The site on this target, a 2Fe-2S ferredoxin from Cytophagales, poses a mixed chemical problem. It consists mostly of loops, in which charged side chains, polar backbone groups and nonpolar residues lie close together, and a binder must compensate for the water it displaces from the polar ones.

Target sequence: MPKITIKNLNNQEVDLYDPNKSVLQHLGEAYIDWMQACGGKGRCTTCAMVVHNGTQYLNVLTAAEEKFKNLGRLNSNQRLACQCVASGDIVISTPEKYQLPHVNYSDN

Starting minibinder, 92 residues: QTKKEKAKKLKEKAKAKLEKLAKKKGVELKEEYLSELRKAVKSVEEGSPEYKVLLSKLAILQGYIDLDAMVDDNIDEESVSNIIRIYFRYIN

The two are predicted to dock like this:
């Protein structure tokens, strides 16, 4: 079963059990606190993730992601978790910019 | 248009409130200070008076940054309200 590894949450693993659900949906159903101001609608960048490994397993950039990239709001190593479906193992981290105040992120 | 205008007004009102709180609490509203504030929060005992002060400062800065992440073309009231709900509970 493919999995998400979250480097800066102590390499916590989340199973990618539904190929039709987004990365953000998998995180939410595993009770991982992840910022999503727009509720996963692709209208903001707060659900951004840094992709360290497994980019080849993600869908192509969506129109929403292209828009934010063209605006300089999404870095080349970032994807929006709400816009991504993963077909294999990925390694991600929460960007410092969108880290939640009450969550203790690791230094990995 | 009216919905987008209401959302922009709500965003600017929330940013203005955070700016006022930042001045009151001695918080500089620059992204480069996030790392320092997070380290400070980690360095104190959870639940202590110092922890609560530092968490409030971090929430002010983080809330401001997250509101700024919402470009005007994609803004809606629900998203602005979510940022307010998430962060203002930490601000004293």

Each effect comes from comparing predicted interfaces, so structures and outcomes alike are computed, not measured. Every mutant is made from, and compared with, the best design at that point, called the template. The starting design has no reliably predicted placement on the target.

## Mutant 1: position 66

Changing D to K at position 66, in binder helix 3, gives a predicted loss. Neither design is placed with confidence, so no contact can explain the cost of this charge reversal. The starting design remains the template.

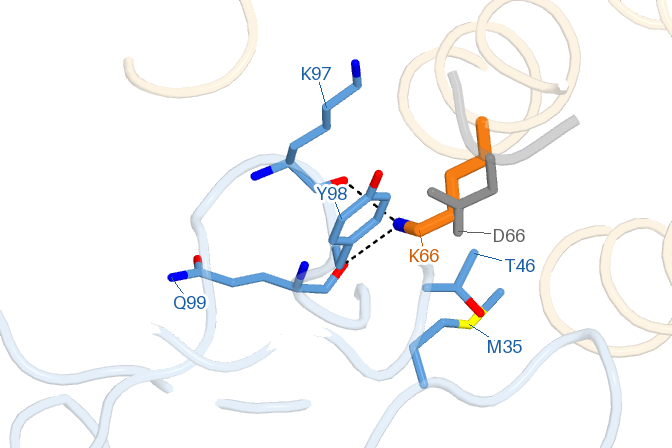
D to K at position 66, with the old side chain in gray, the new one in orange, and target M35, T46, K97, Y98 and Q99 in blue. The close-ups each come from a single predicted structure, whose polar contacts are dashed; some don't hold up in repeat predictions, and the text doesn't count them.

## Mutant 2: positions 68 and 90

Combining D to W at position 68 (helix 3) with Y to L at position 90 (helix 4) is computed to be unfavorable. The binder's placement stays uncertain, and the effects cannot be separated. Neither mutation is kept.

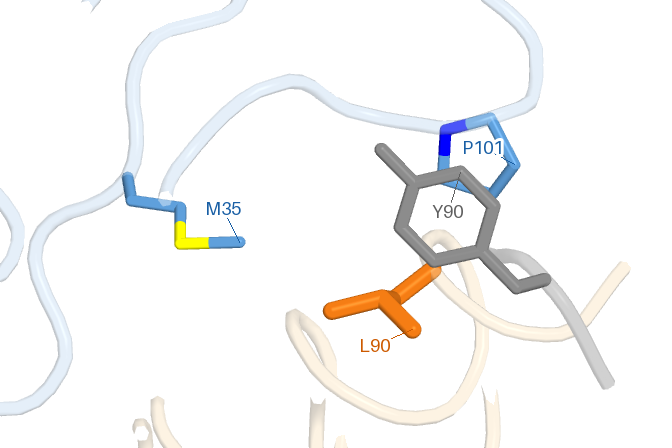
Y to L at position 90 near target M35 and P101, with the old binder laid onto the new pose.

## Mutant 3: position 70

M to L at position 70, in the loop after helix 3, brings a predicted gain. The binder now has a well-defined pose, with L70 against target C44. Leucine is also nonpolar but less flexible than methionine, which may help seat the loop. This mutant becomes the template.

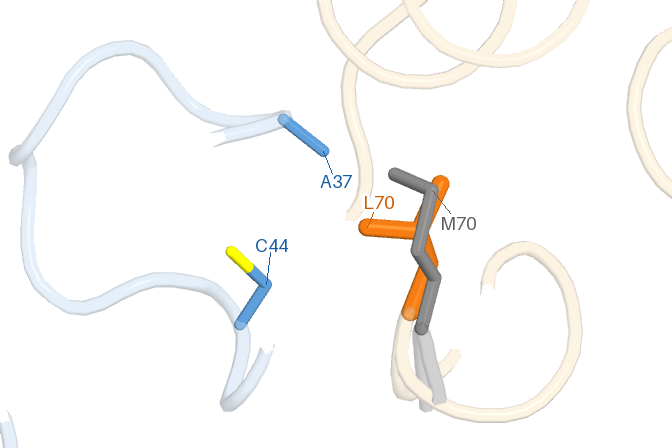
M to L at position 70, with target A37 and C44.

## Mutant 4: position 65

I to V at position 65, in helix 3, produces a large predicted loss. Binder I65 rests against target K97, whereas the valine mutant has no dependable pose. Lysine offers a long nonpolar stem, and a side chain one carbon smaller may cover it poorly. I65 stays.

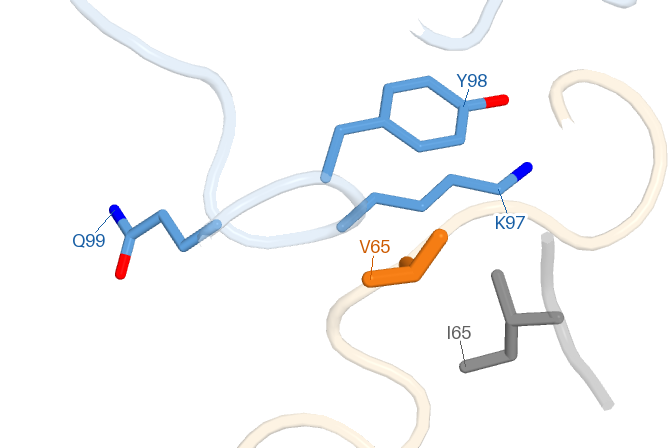
I to V at position 65, laid onto the template's pose, with target K97, Y98 and Q99.

## Mutant 5: positions 68 and 74

Together, D to E at position 68 (helix 3) and N to W at position 74 (loop) are computed to be favorable. Binder residue 68 hydrogen-bonds through its backbone to target R73 in both designs. W74 keeps the contact that N74 makes with target R43 and also reaches target K67. The broader ring may help, but neither mutation can be credited alone. Both enter the template.

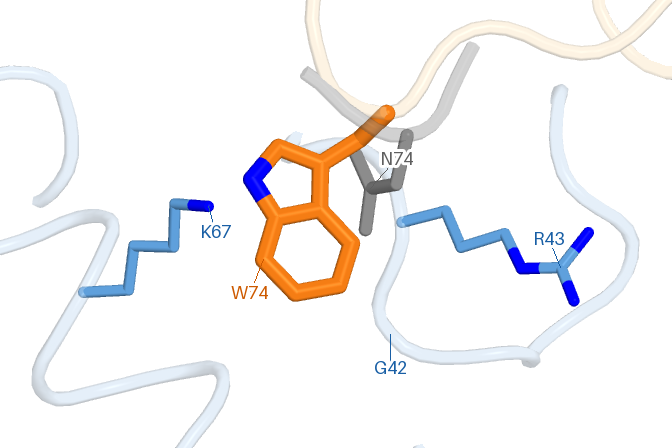
N to W at position 74, with target G42, R43 and K67.

## Mutant 6: position 71

In the same loop, V to D at position 71 yields a predicted gain and is carried forward. V71 touches target F68 and R73. D71 still touches F68, lies against target R43 with a hydrogen bond between their backbones, and forms a salt bridge to target K67. A carboxylate plausibly suits this basic patch.

The change spreads: binder S35 gains a hydrogen bond to target E96, and the backbone of binder A69 bonds to target R73 and the T45 backbone. Meanwhile, binder W74, E78 and S79 lose contacts with target K67, K41 and A37, respectively.

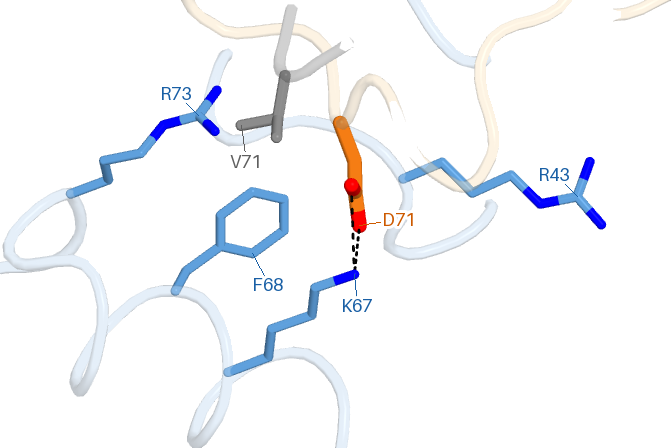
V to D at position 71, with target R43, K67, F68 and R73.

## Mutant 7: position 42

K to E at position 42, in helix 2, is computed to be strongly unfavorable. Binder K42 hydrogen-bonds to the backbone of target Y105, while E42 finds no lasting partner, probably because a carboxylate cannot donate that bond. New contacts elsewhere, including a salt bridge from binder E78 to target K41, do not compensate. K42 is retained.

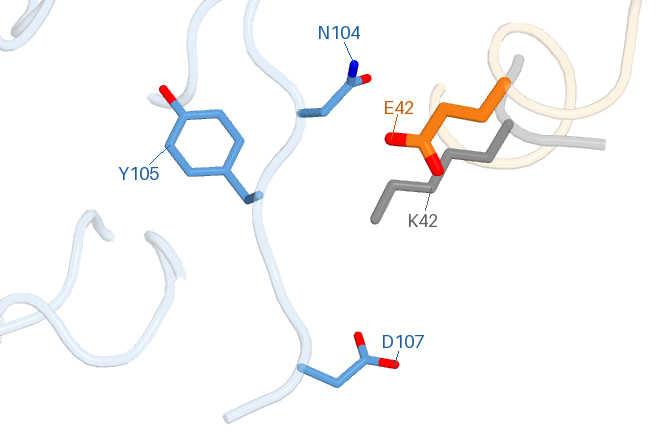
K to E at position 42, with target N104, Y105 and D107.

## Mutant 8: position 66

D to N at position 66, in helix 3, leaves the prediction essentially unchanged. D66 touches target T46; N66 instead meets target Y98 and hydrogen-bonds to the K97 backbone. Binder R38 and Q62 rearrange their hydrogen bonds, and binder S35 loses its bond to target E96. These exchanges appear to cancel, and the template keeps D66.

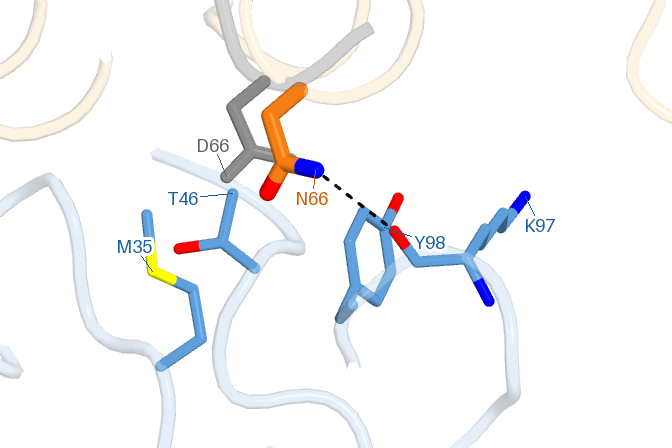
D to N at position 66, with target M35, T46, K97 and Y98.

## Mutant 9: positions 31 and 73

Pairing E to Q at position 31 (helix 2) with D to Y at position 73 (loop) causes a large predicted loss. In the template, E31 forms a salt bridge with target K97, as D73 does with target K67. The mutant cannot be placed reliably and is dropped. Lost charge pairing is a likely cause, though either mutation could dominate.

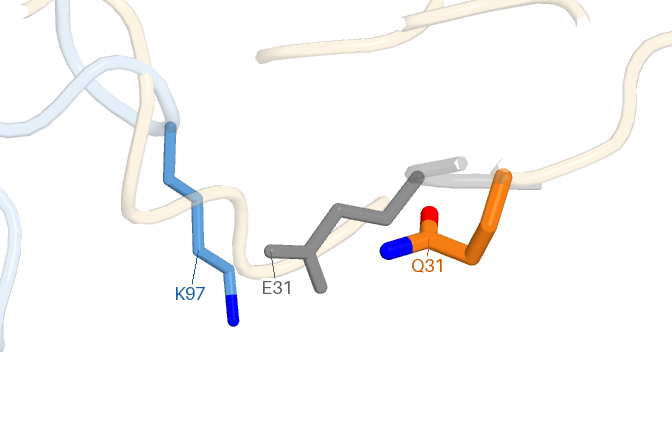
E to Q at position 31, laid onto the template's pose, with target K97.

## Mutant 10: position 71

With D to Q at position 71, the predicted loss is large. Glutamine keeps the contact with target F68 but gives up the K67 salt bridge and the interactions with R43. Nearby, binder A69 and L70 lose backbone hydrogen bonds to target T45 and R73, respectively. The longer, neutral side chain seems to unsettle this whole stretch. D71 stays.

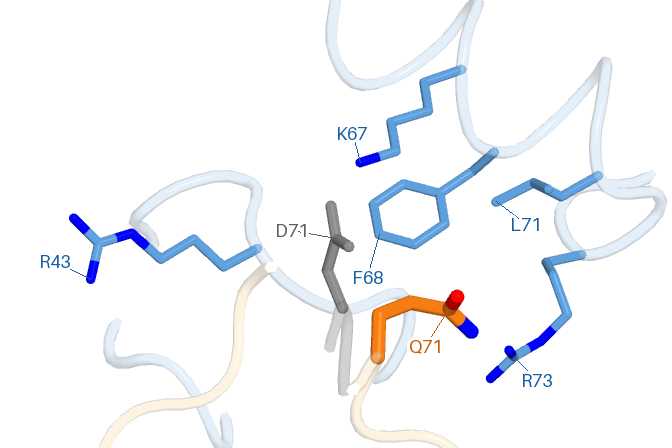
D to Q at position 71, with target R43, K67, F68, L71 and R73.

## Mutant 11: positions 34 and 71

L to S at position 34 (helix 2), combined with D to K at position 71, is computed to be highly unfavorable. No trustworthy pose remains. Serine removes the nonpolar bulk that L34 sets against target K97, and lysine would put a positive charge beside target R43 and K67. Either could explain the result, and neither is adopted.

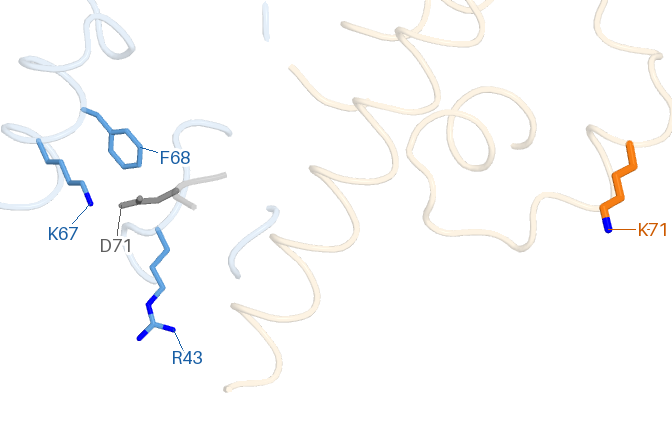
D to K at position 71, laid onto the template's pose, with target R43, K67 and F68.

## Mutant 12: position 74

W to N at position 74 restores the starting residue and gives a predicted gain. Both side chains touch target R43, and binder S79 now meets target C38. With D71 present, W74 no longer reaches target K67, so its bulk may offer little, although the contacts explain this only partly. The mutant becomes the template.

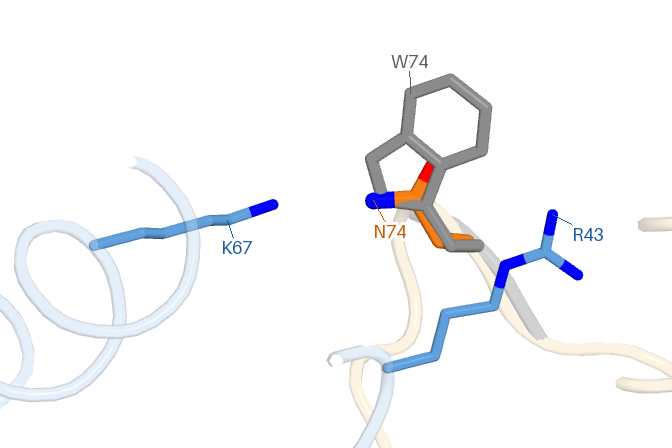
W to N at position 74, with target R43 and K67.

## Mutant 13: position 42

On the new template, K to E at position 42 gives a large predicted loss. The hydrogen bond to the target Y105 backbone again disappears, and binder S35, R38 and Q62 lose contacts with target E96, Q99 and K97, respectively. This suggests that K42 helps hold helix 2 in place. The lysine is kept.

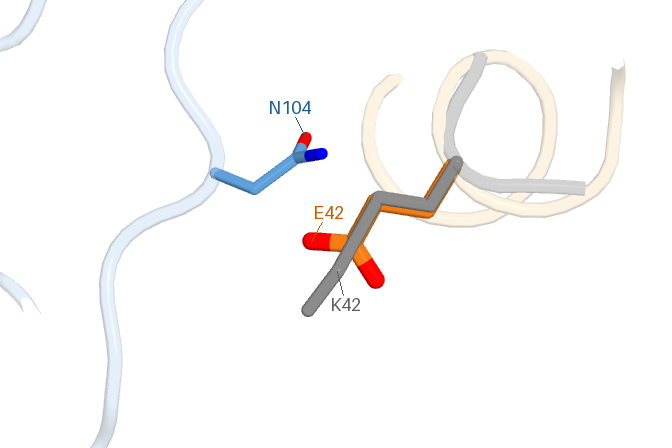
K to E at position 42 near target N104, with the old binder laid onto the new pose.

## Mutant 14: position 66

D to N at position 66 is computed to be about neutral on this template. The amide keeps the contact with target T46, adds Y98 and bonds to the K97 backbone. Hydrogen bonds lost by binder S35 and R38 may offset these additions. The template is unchanged.

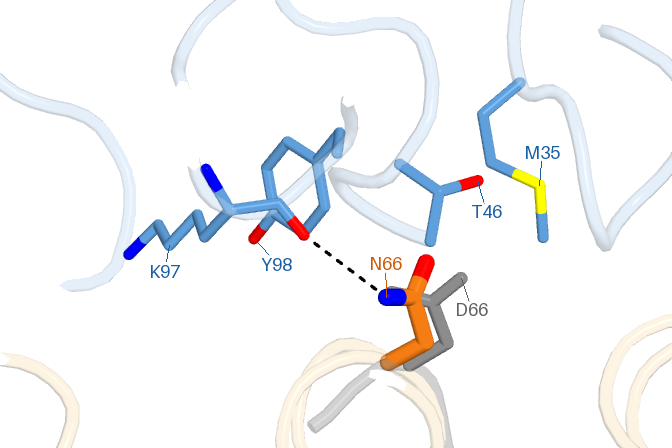
D to N at position 66, with target M35, T46, K97 and Y98.

## Mutant 15: position 74

N to Q at position 74 makes no appreciable predicted difference. Either amide lies against target R43. Binder D76 loses its salt bridge to target K41 at no evident cost, suggesting that not every charge pair matters equally. N74 remains.

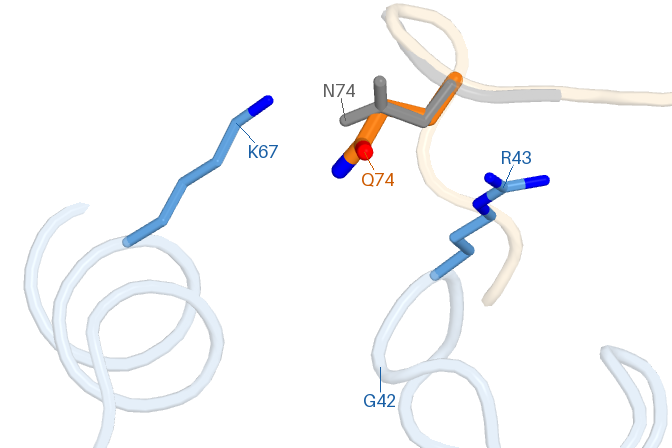
N to Q at position 74, with target G42, R43 and K67.

## Mutant 16: position 71

D to A at position 71 is computed to be strongly unfavorable. Alanine preserves the backbone hydrogen bond with target R43 and still touches R43 and F68, but cannot form the K67 salt bridge. Elsewhere, binder Y90 parts from target P101. With so much else intact, the result points to the carboxylate itself. The template retains D71.

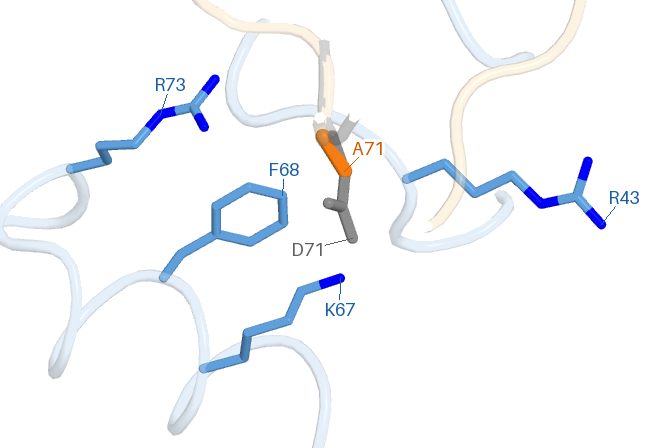
D to A at position 71, with target R43, K67, F68 and R73.

## Mutant 17: position 87

Y to F at position 87, in helix 4, brings neither a predicted gain nor a loss. Both rings sit against target M35 and P101, so the hydroxyl appears dispensable on this nonpolar patch. Y87 stays.

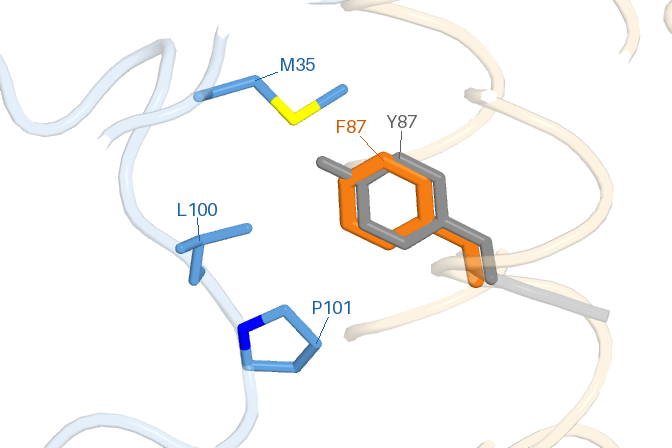
Y to F at position 87, with target M35, L100 and P101.

## Mutant 18: positions 66 and 71

D to N at position 66 together with D to S at position 71 leads to a large predicted loss. N66 trades contact with target T46 for a bond to the K97 backbone, while S71 loses target R43 and K67 and keeps only F68. Because N66 alone is neutral on this template, the serine is the likely cause. Neither mutation is kept.

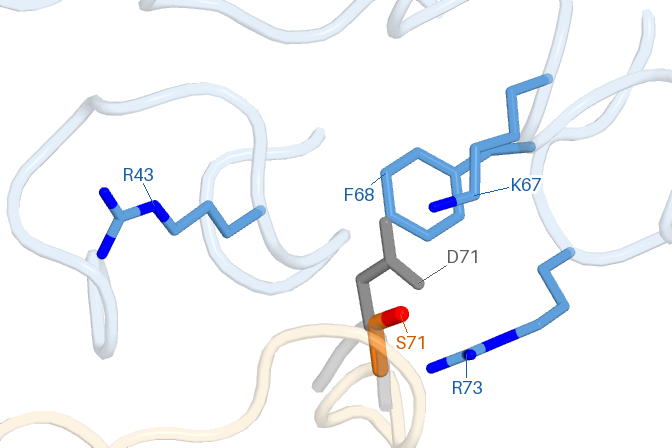
D to S at position 71, with target R43, K67, F68 and R73.

## The resulting design

Mutant 12 is the best design overall, with a large predicted gain over the start and a confidently modelled interface. It carries D to E at position 68, M to L at position 70 and V to D at position 71.

Final sequence: QTKKEKAKKLKEKAKAKLEKLAKKKGVELKEEYLSELRKAVKSVEEGSPEYKVLLSKLAILQGYIDLEALDDDNIDEESVSNIIRIYFRYIN

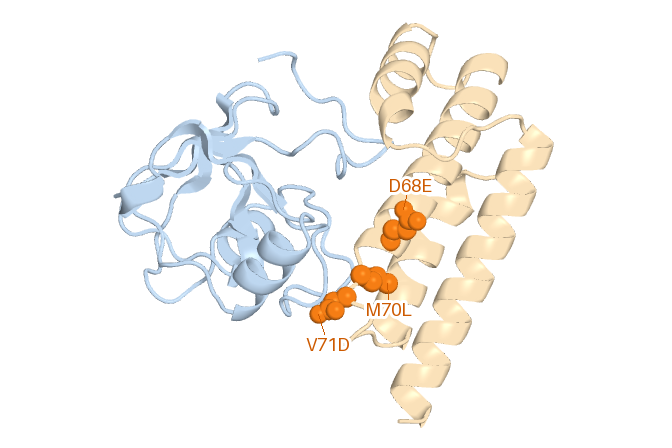
The final complex, with the target in pale blue, the binder in pale orange and side chains that differ from the start as orange spheres.

## What the predictions favor

The predictions favor an acidic binder loop facing target K41, R43 and K67. Aspartate at position 71 has the clearest support, outperforming valine, glutamine and alanine, and binder D73 and D76 add salt bridges. Leucine is preferred to methionine at position 70, within a stretch whose backbone bonds to target R43, T45 and R73.

On the binder's helices, the predictions favor lysine at position 42 as a donor to the target Y105 backbone, and isoleucine at position 65 against target K97. Binder E31 and L34 also contact K97, but their importance is inferred only from paired mutations. Position 87 accepts Y or F against target M35 and P101, position 66 accepts D or N, and position 74 takes N or Q in preference to W once D71 is present.

The changes to avoid are removing the charge at position 71, reversing it at position 42, shortening I65, and replacing E31 and D73 together with neutral residues. Each comes with a large predicted loss.